User: The target is a carboxymuconolactone decarboxylase family protein from Actinomycetes, possibly just one domain of it: MNDNHVDDISGALERLSESPEMLDGFLKSNALFEGSTLDPLAREVVVMVVAVRNGCRFCIGLHTGRLRELGAETGLIAALRAGNPVGDPRLEALRQFTLRVLATTGDVPDAERAEFSAAGYSDRNALEVVLGIGTYTMATLANRLVKN

The starting design is an antibody Fv: VH: DVQLQESGPSLVKPSQTLSLTCSVTGDSVSNSGWSWIRKFPGNRLEYMGYVLPFGSPEYNPSLKSRISITRDTSKNQYYLDLNSVTTEDTATYYCANYHYIYWGQGTLVTVSA VL: DIVLTQSPATLSVTPGNSVSLSCRASQSIMQVFHWYQQKSHESPRLLIKFASSRVSGIPSRFSGSGSGTDFTLSINSVETEDFGMYFCQQPGDPPRTFGGGTKLEIK

Predicted structure:
Amino acid sequence: MNDNHVDDISGALERLSESPEMLDGFLKSNALFEGSTLDPLAREVVVMVVAVRNGCRFCIGLHTGRLRELGAETGLIAALRAGNPVGDPRLEALRQFTLRVLATTGDVPDAERAEFSAAGYSDRNALEVVLGIGTYTMATLANRLVKN
Amino acid sequence: DVQLQESGPSLVKPSQTLSLTCSVTGDSVSNSGWSWIRKFPGNRLEYMGYVLPFGSPEYNPSLKSRISITRDTSKNQYYLDLNSVTTEDTATYYCANYHYIYWGQGTLVTVSA
Amino acid sequence: DIVLTQSPATLSVTPGNSVSLSCRASQSIMQVFHWYQQKSHESPRLLIKFASSRVSGIPSRFSGSGSGTDFTLSINSVETEDFGMYFCQQPGDPPRTFGGGTKLEIK
């Protein structure tokens, strides 16, 4: 990881702990998300979509590192960081669904939900994407607010 | 400055309920989260649970449904009730704030016939 | 449950020497990770929060480092008041868990 903000993770957590309730809420929500049925790479795609959309440089750096630990290809990481389509059709369907949930505030047209299902994701996975969006909207907004 | 003090029995018989009080000074019990931790003989620490001002209590699953943590804002106290105790519950019990910066002195509770 | 394994169980040191205490997590965790000191007949005292952030009032000879599964507490030039038990804790993944402790004793 090459972002200066990522090197100060302890300081970032300390600043966030000004609200112990918010930090605890995030940690609990994230534990549920990490225990969901989306696989680890899929979860990081959802997180990167939220981080890039919300402009959280700290979050982008941290989760770039997570993608590298998972062995994600450099082309995938570059596309996610740029907000560009990814090459893997299943991951691209996930990325698009995540963007559409955000853009429609959950009112995703049936045809687009069908495309998500056709890519092999369940209705359970759709709700797990919502869990990830909620969790990482909290994280990205909080990190930006305290200037992490 | 925040201070916490445990009070309650030092000896409890098996099958009874262990009931402890934590008295808080220097802060309102409604302004923060408050927890119970215990230390067994042999120095093993166990997180028991906490209560937040606006949330339900959260308990260690290892205590199953035996534990209750409640508070009384008018007395500025919070409480531990541990049901159906056994000798395995013999420990020093601490109250502490959510971030574990402030701890009580600890109270040894022995469970013995 | 995340298991925290502390090593060594006992560490004997002559005052003035430096030591490192290890805590290993059973799975990768964020730096939501704390170190406590507990001297005989005292309550635990928070030393280091979030892996490396020293609590106000804690002497600068104490420092923390690590990420993922491997965390270290370092004590530079141990003083006589430093002897006692040291515990690591992860408060982030339910249930919150502590390590088994390292006893720091005079050599």

How does it sit on the target?

Expert: The model cannot place it with any confidence, so it has no reliable contacts. All structures and binding changes here are computed, not measured. Residues are numbered sequentially along each chain.

User: Would VH Y98W with VL V32D/S53R/D93S likely weaken its hold? These sites span CDR-H3 and all three VL loops.

Expert: Yes, binding is predicted to be worse. This mutant also lacks a reliable pose, so no contacts explain the drop, and the starting design stays.

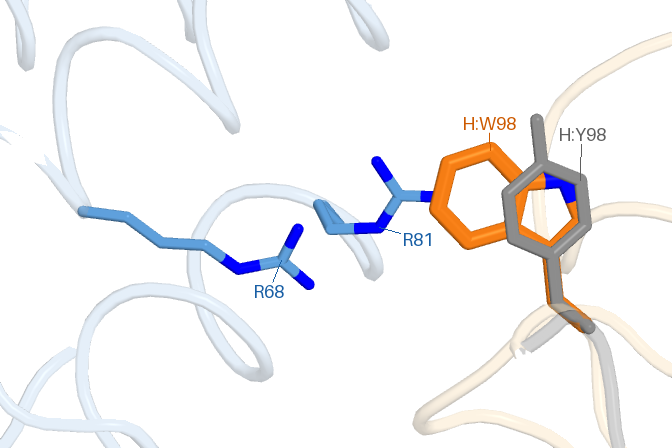
VH Y98W near target Arg68 and Arg81, with the old binder laid onto the new pose (old side chain gray, new orange, target residues blue). In every panel, a dashed line is a polar contact in that particular model; the discussion ignores those that don't recur across predictions.

User: Does VH P53T with VL V32D/D93E/R96L at least match the starting design in the predictions? None of the old residues has a known partner.

Expert: No, it is predicted to fall short, and its placement remains uncertain. Both mutants so far put a charge at VL Val32, but the accompanying edits prevent blaming that alone.

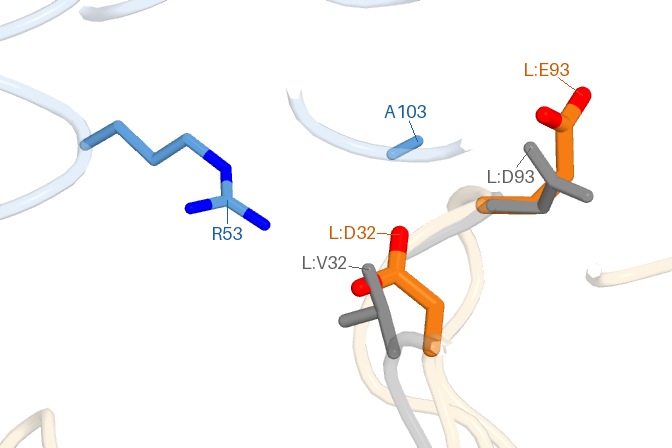
VL V32D/D93E near target Arg53 and Ala103, with the old binder laid onto the new pose.

User: Is binding predicted to improve with VH P53T and VL M30I/S52T/G92Y, again at sites without established contacts?

Expert: Yes, greatly, and this becomes the best design so far. A defined pose appears. VL Thr52 in CDR-L2 hydrogen-bonds to and rests against target Ser10, VL Tyr92 in CDR-L3 lies on target Leu27, and VL Ile30 grazes target Ile9. VH Thr53 makes no lasting contact. An aromatic ring replacing glycine plausibly helps cover the leucine, though the four edits share the credit.

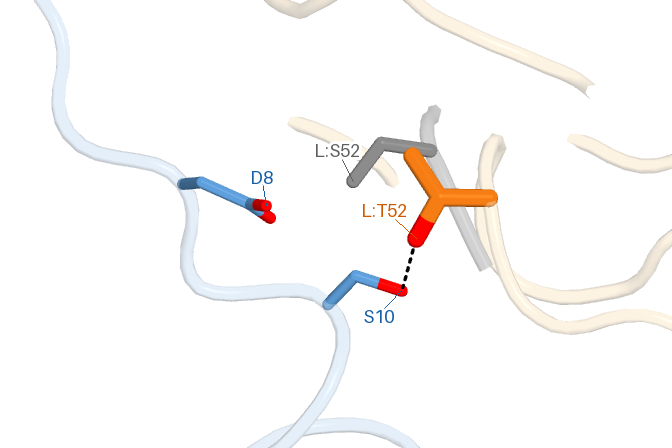
VL S52T with target Asp8 and Ser10.

User: Does VH S32D/Y100G with VL T52H gain or lose predicted affinity? VH Ser32 brushes target Glu21, VH Tyr100 has no steady partner, and VL Thr52 has that bond to target Ser10.

Expert: It gains predicted affinity, and all three edits carry forward. The new residues touch little: VH Asp32 skims target Pro20, VL His52 skims target Ser10, and VH Gly100 has no partner. Elsewhere, VH Tyr50 and Leu52 settle against target Asp24, and VH Thr53 gains a backbone hydrogen bond with target Glu21. VL Gln31 loses its contacts with target Asp8 and its bond to the target Ile9 backbone. The gain may reflect closer seating of CDR-H2.

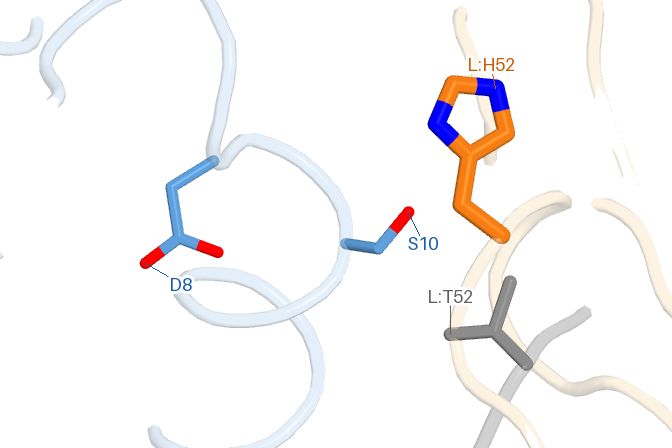
VL T52H with target Asp8 and Ser10.

User: Is VH L52N/F54Y with VL I30S/Q31L a better binder in the model? VH Leu52 lies against target Glu21 and Asp24, and VH Phe54 against Glu21. VL Ile30 grazes target Ile9 and Arg66, while VL Gln31 rests on Ile9 and hydrogen-bonds to Ser10.

Expert: No, it is predicted to be far poorer, with no dependable pose, and is set aside. Three hydrophobic side chains become more polar, and VL position 31 loses its hydrogen-bonding amide. Weakening both chains' contacts together could explain the result.

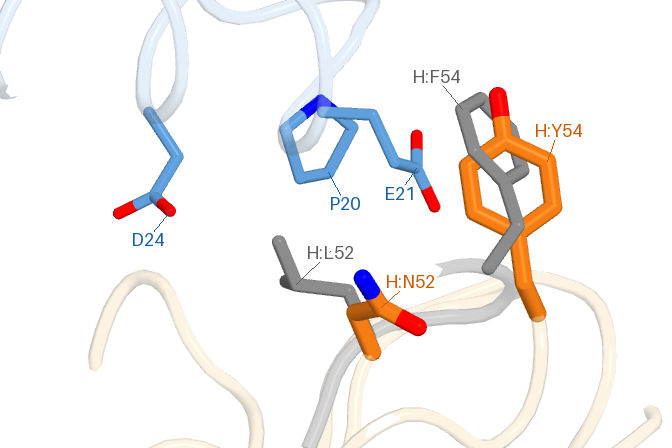
VH L52N/F54Y with target Pro20, Glu21 and Asp24, the mutant laid onto the earlier design's pose.

User: Is VH I101Q a predicted improvement or regression? This CDR-H3 isoleucine makes no steady contact with the target.

Expert: A predicted improvement, making it the best design so far. The glutamine has no steady contact either, and VL Pro94 no longer rests on target Lys28. The contacts do not explain the gain, which may be an indirect effect on the loop.

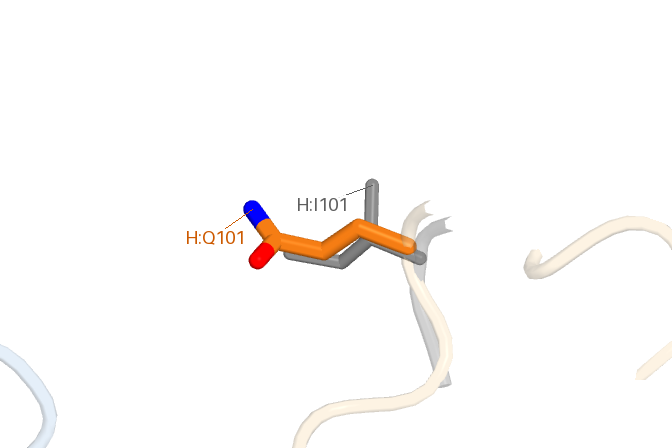
VH I101Q, with no target residue close enough to draw.

User: Would VH Y98T likely loosen the hold? The CDR-H3 tyrosine lies against target Pro20 and Asp24 and hydrogen-bonds to Asp24.

Expert: Yes, predicted binding drops sharply and the pose becomes uncertain, so the tyrosine stays. Threonine keeps a hydroxyl, but probably lacks the reach to bond with the aspartate and the surface to cover the proline.

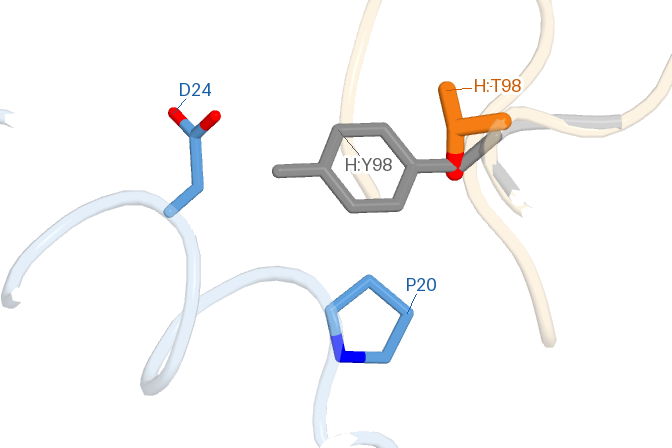
VH Y98T with target Pro20 and Asp24, the mutant laid onto the earlier design's pose.

User: Is VH Y98R with VL H52T/D93I predicted to equal the best design so far? Besides replacing that tyrosine, it changes VL His52 and Asp93, which only brush target Ser10 and Ala31, respectively.

Expert: No, its predicted binding falls far short, and the model cannot place it reliably. Losing the tyrosine is the likeliest cause, though this mutant cannot separate the edits.

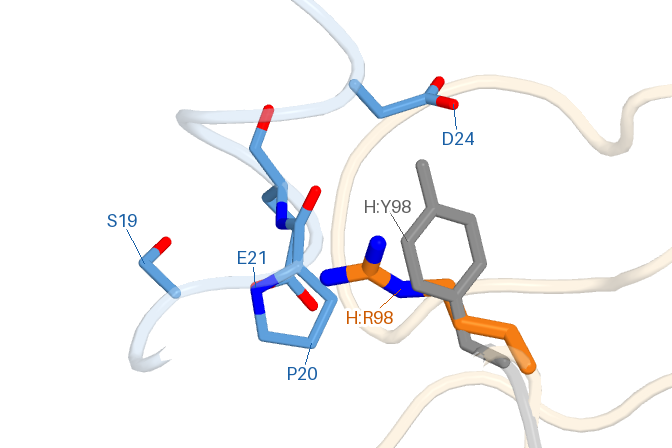
VH Y98R with target Ser19, Pro20, Glu21 and Asp24, the mutant laid onto the earlier design's pose.

User: Does VH Y98R alone bind better in the model? It puts a positive charge where the tyrosine meets target Pro20 and Asp24.

Expert: No, it is predicted to bind far worse, again without a settled pose. This edit is therefore enough to account for the previous loss. Arginine could in principle pair with aspartate, but neither its length and charge nor threonine's hydroxyl seems to replace a rigid ring that both packs and hydrogen-bonds.

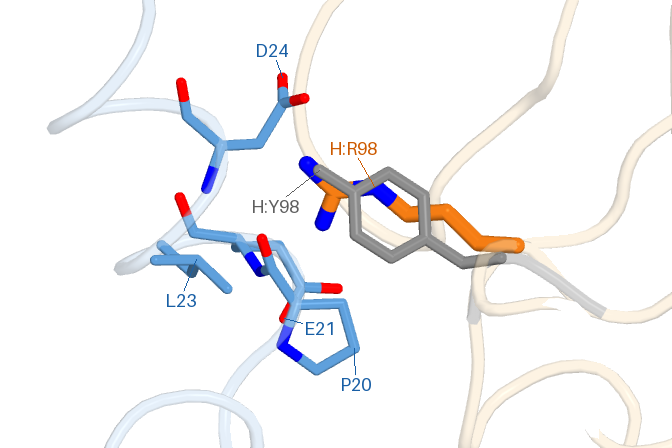
VH Y98R with target Pro20, Glu21, Leu23 and Asp24, the mutant laid onto the earlier design's pose.

User: Which way does predicted affinity move with VH S30T/G33Y and VL H52T? In CDR-H1, Ser30 has no steady partner and Gly33 grazes target Pro20. VL His52 lightly touches target Ser10.

Expert: Predicted affinity falls steeply, so the edits are dropped, despite several new contacts. VH Tyr33 lies on target Pro20 and Glu21 and hydrogen-bonds to Glu21, while VH Thr30 remains unengaged. VL Thr52 bonds to target Asp8 and Ser10, VL Gln31 to the Ser10 backbone, and VL Phe50 reaches target Leu23. However, VH Tyr50 loses its packing on target Asp24 and its bond to Lys28, and VH Leu52 leaves Glu21. The added ring may push CDR-H2 away from contacts that matter more.

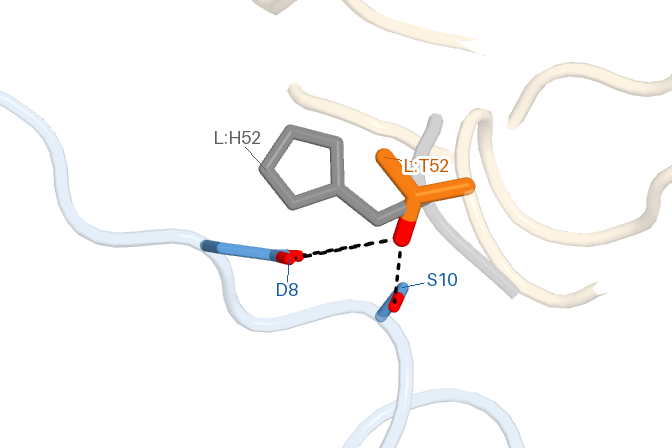
VL H52T from the triple mutant, with target Asp8 and Ser10.

User: Is VL H52T alone, replacing that light touch on target Ser10, computed to beat the best design so far?

Expert: No, they are predicted to be on par, and histidine stays. The threonine hydrogen-bonds to target Asp8 and Ser10 and rests against Asp8, while VL Gln31 and Ser53 gain backbone-mediated bonds with Ser10. Such bonds may add little because they replace bonds to water. This also suggests that the VH edits caused the previous loss.

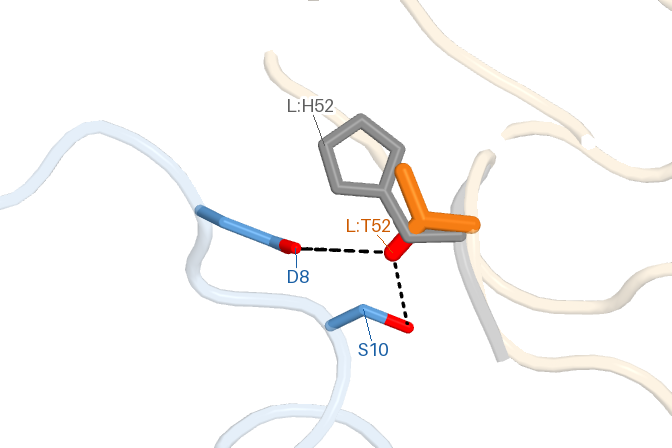
VL H52T alone, with target Asp8 and Ser10.

User: Is VH L52N/F54Y with VL K49Y/F50I a step forward or back in the predictions? The VH pair covers target Glu21, with Leu52 also on Asp24. VL Lys49, in the framework, lies against target Glu14 and forms a salt bridge with it. VL Phe50 spans target Ser10, Leu13, Glu14 and Ser17, with a backbone hydrogen bond to Ser10.

Expert: A large predicted step back, leaving no trustworthy pose. Tyrosine cannot keep the salt bridge, and isoleucine probably covers less of the helix than phenylalanine. The VH pair also appeared in an earlier large loss, so the VL edits cannot be singled out.

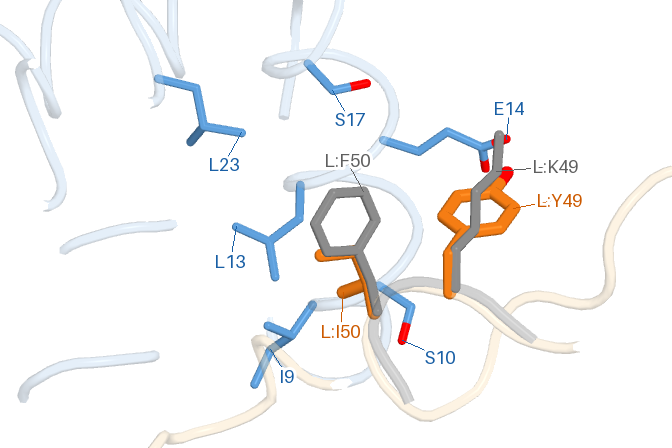
VL K49Y/F50I with target Ile9, Ser10, Leu13, Glu14, Ser17 and Leu23, the mutant laid onto the earlier design's pose.

User: Would VH T53S/F54D with VL Y92Q/D93G likely compromise binding? VH Thr53 bonds to target Glu21 through backbone and side chain, and VH Phe54 rests on it. VL Tyr92 covers target Leu27 and hydrogen-bonds to Asn30 and Glu34, while VL Asp93 brushes target Ala31.

Expert: Yes, the predicted loss is large. VH Ser53 still bonds to target Glu21, but the backbone bond goes, and neither VH Asp54 nor Leu52 holds that glutamate. VL Gln92 merely grazes target Leu27, without the tyrosine's hydrogen bonds. VL Gly93 still brushes target Ala31, and VL Phe50 picks up target Leu23. Removing two rings and placing an acid near a glutamate probably all contribute.

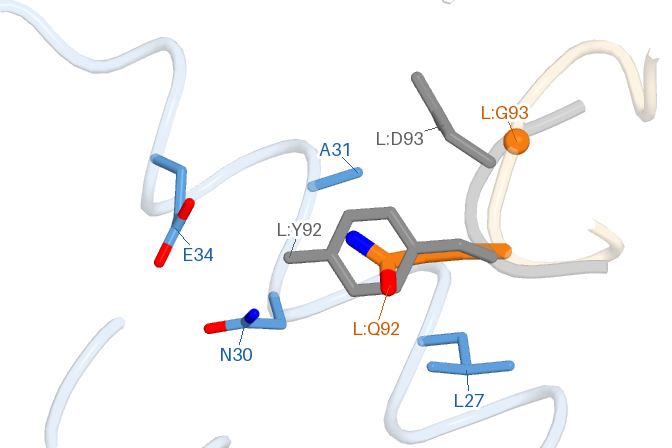
VL Y92Q/D93G with target Leu27, Asn30, Ala31 and Glu34.

User: Does VH V29I, at a CDR-H1 site with no steady target contact, match the best design so far in the model?

Expert: Yes, predicted binding is about the same, and valine is kept. Isoleucine makes no lasting contact either, so its extra carbon probably changes little at the interface.

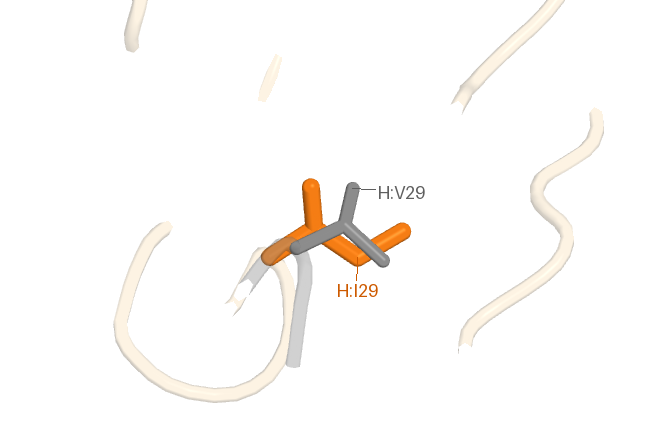
VH V29I, with no target residue close enough to draw.

User: Which design comes out best overall, and what does this target want?

Expert: The best carries VH S32D/P53T/Y100G/I101Q and VL M30I/S52H/G92Y. It has a confident modelled interface and is predicted to bind far better than the start: VH: DVQLQESGPSLVKPSQTLSLTCSVTGDSVSNDGWSWIRKFPGNRLEYMGYVLTFGSPEYNPSLKSRISITRDTSKNQYYLDLNSVTTEDTATYYCANYHGQYWGQGTLVTVSA VL: DIVLTQSPATLSVTPGNSVSLSCRASQSIIQVFHWYQQKSHESPRLLIKFAHSRVSGIPSRFSGSGSGTDFTLSINSVETEDFGMYFCQQPYDPPRTFGGGTKLEIK

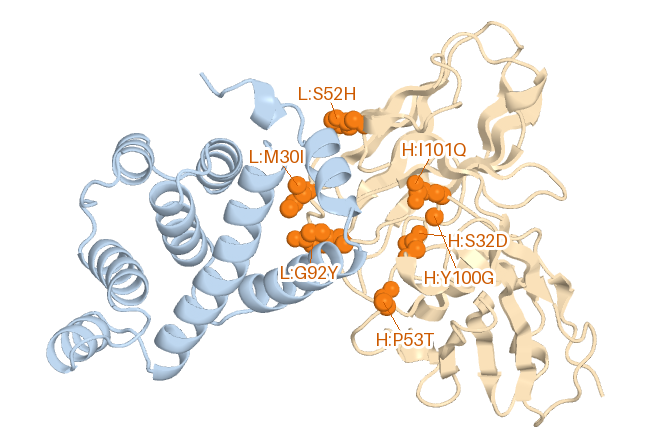
The final complex, with the target pale blue, the binder pale orange and side chains that differ from the start as orange spheres.

The predictions favor covering the target's helical surface from Ile9 to Glu34 with aromatic rings supported by polar partners. The clearest requirement is VH Tyr98 on target Pro20 and Asp24. Beside it, VH His99 bonds to the target Ser17 backbone. In CDR-H2, they favor hydrophobic Leu52 and Phe54 against target Glu21, Thr53 bonding to it, Tyr50 bonding to target Asp24 and Lys28, and acidic Glu58 pairing with Lys28.

In VL, they favor Tyr92 across target Leu27, Asn30 and Glu34, nonpolar Val32 on Leu13 and Leu27, polar Gln31 at Ile9 and Ser10, aromatic Phe50 along Ser10 to Ser17, and basic Lys49 opposite Glu14. These preferences rest on modelled contacts or grouped edits, so they are less certain. VL position 52 accepts histidine or threonine, and VH position 29 valine or isoleucine.

The predictions argue against threonine or arginine at VH position 98 and, more tentatively, against bulk at VH Gly33, an acid at VH position 54, or trading the interface's rings and hydrophobic side chains for smaller polar ones.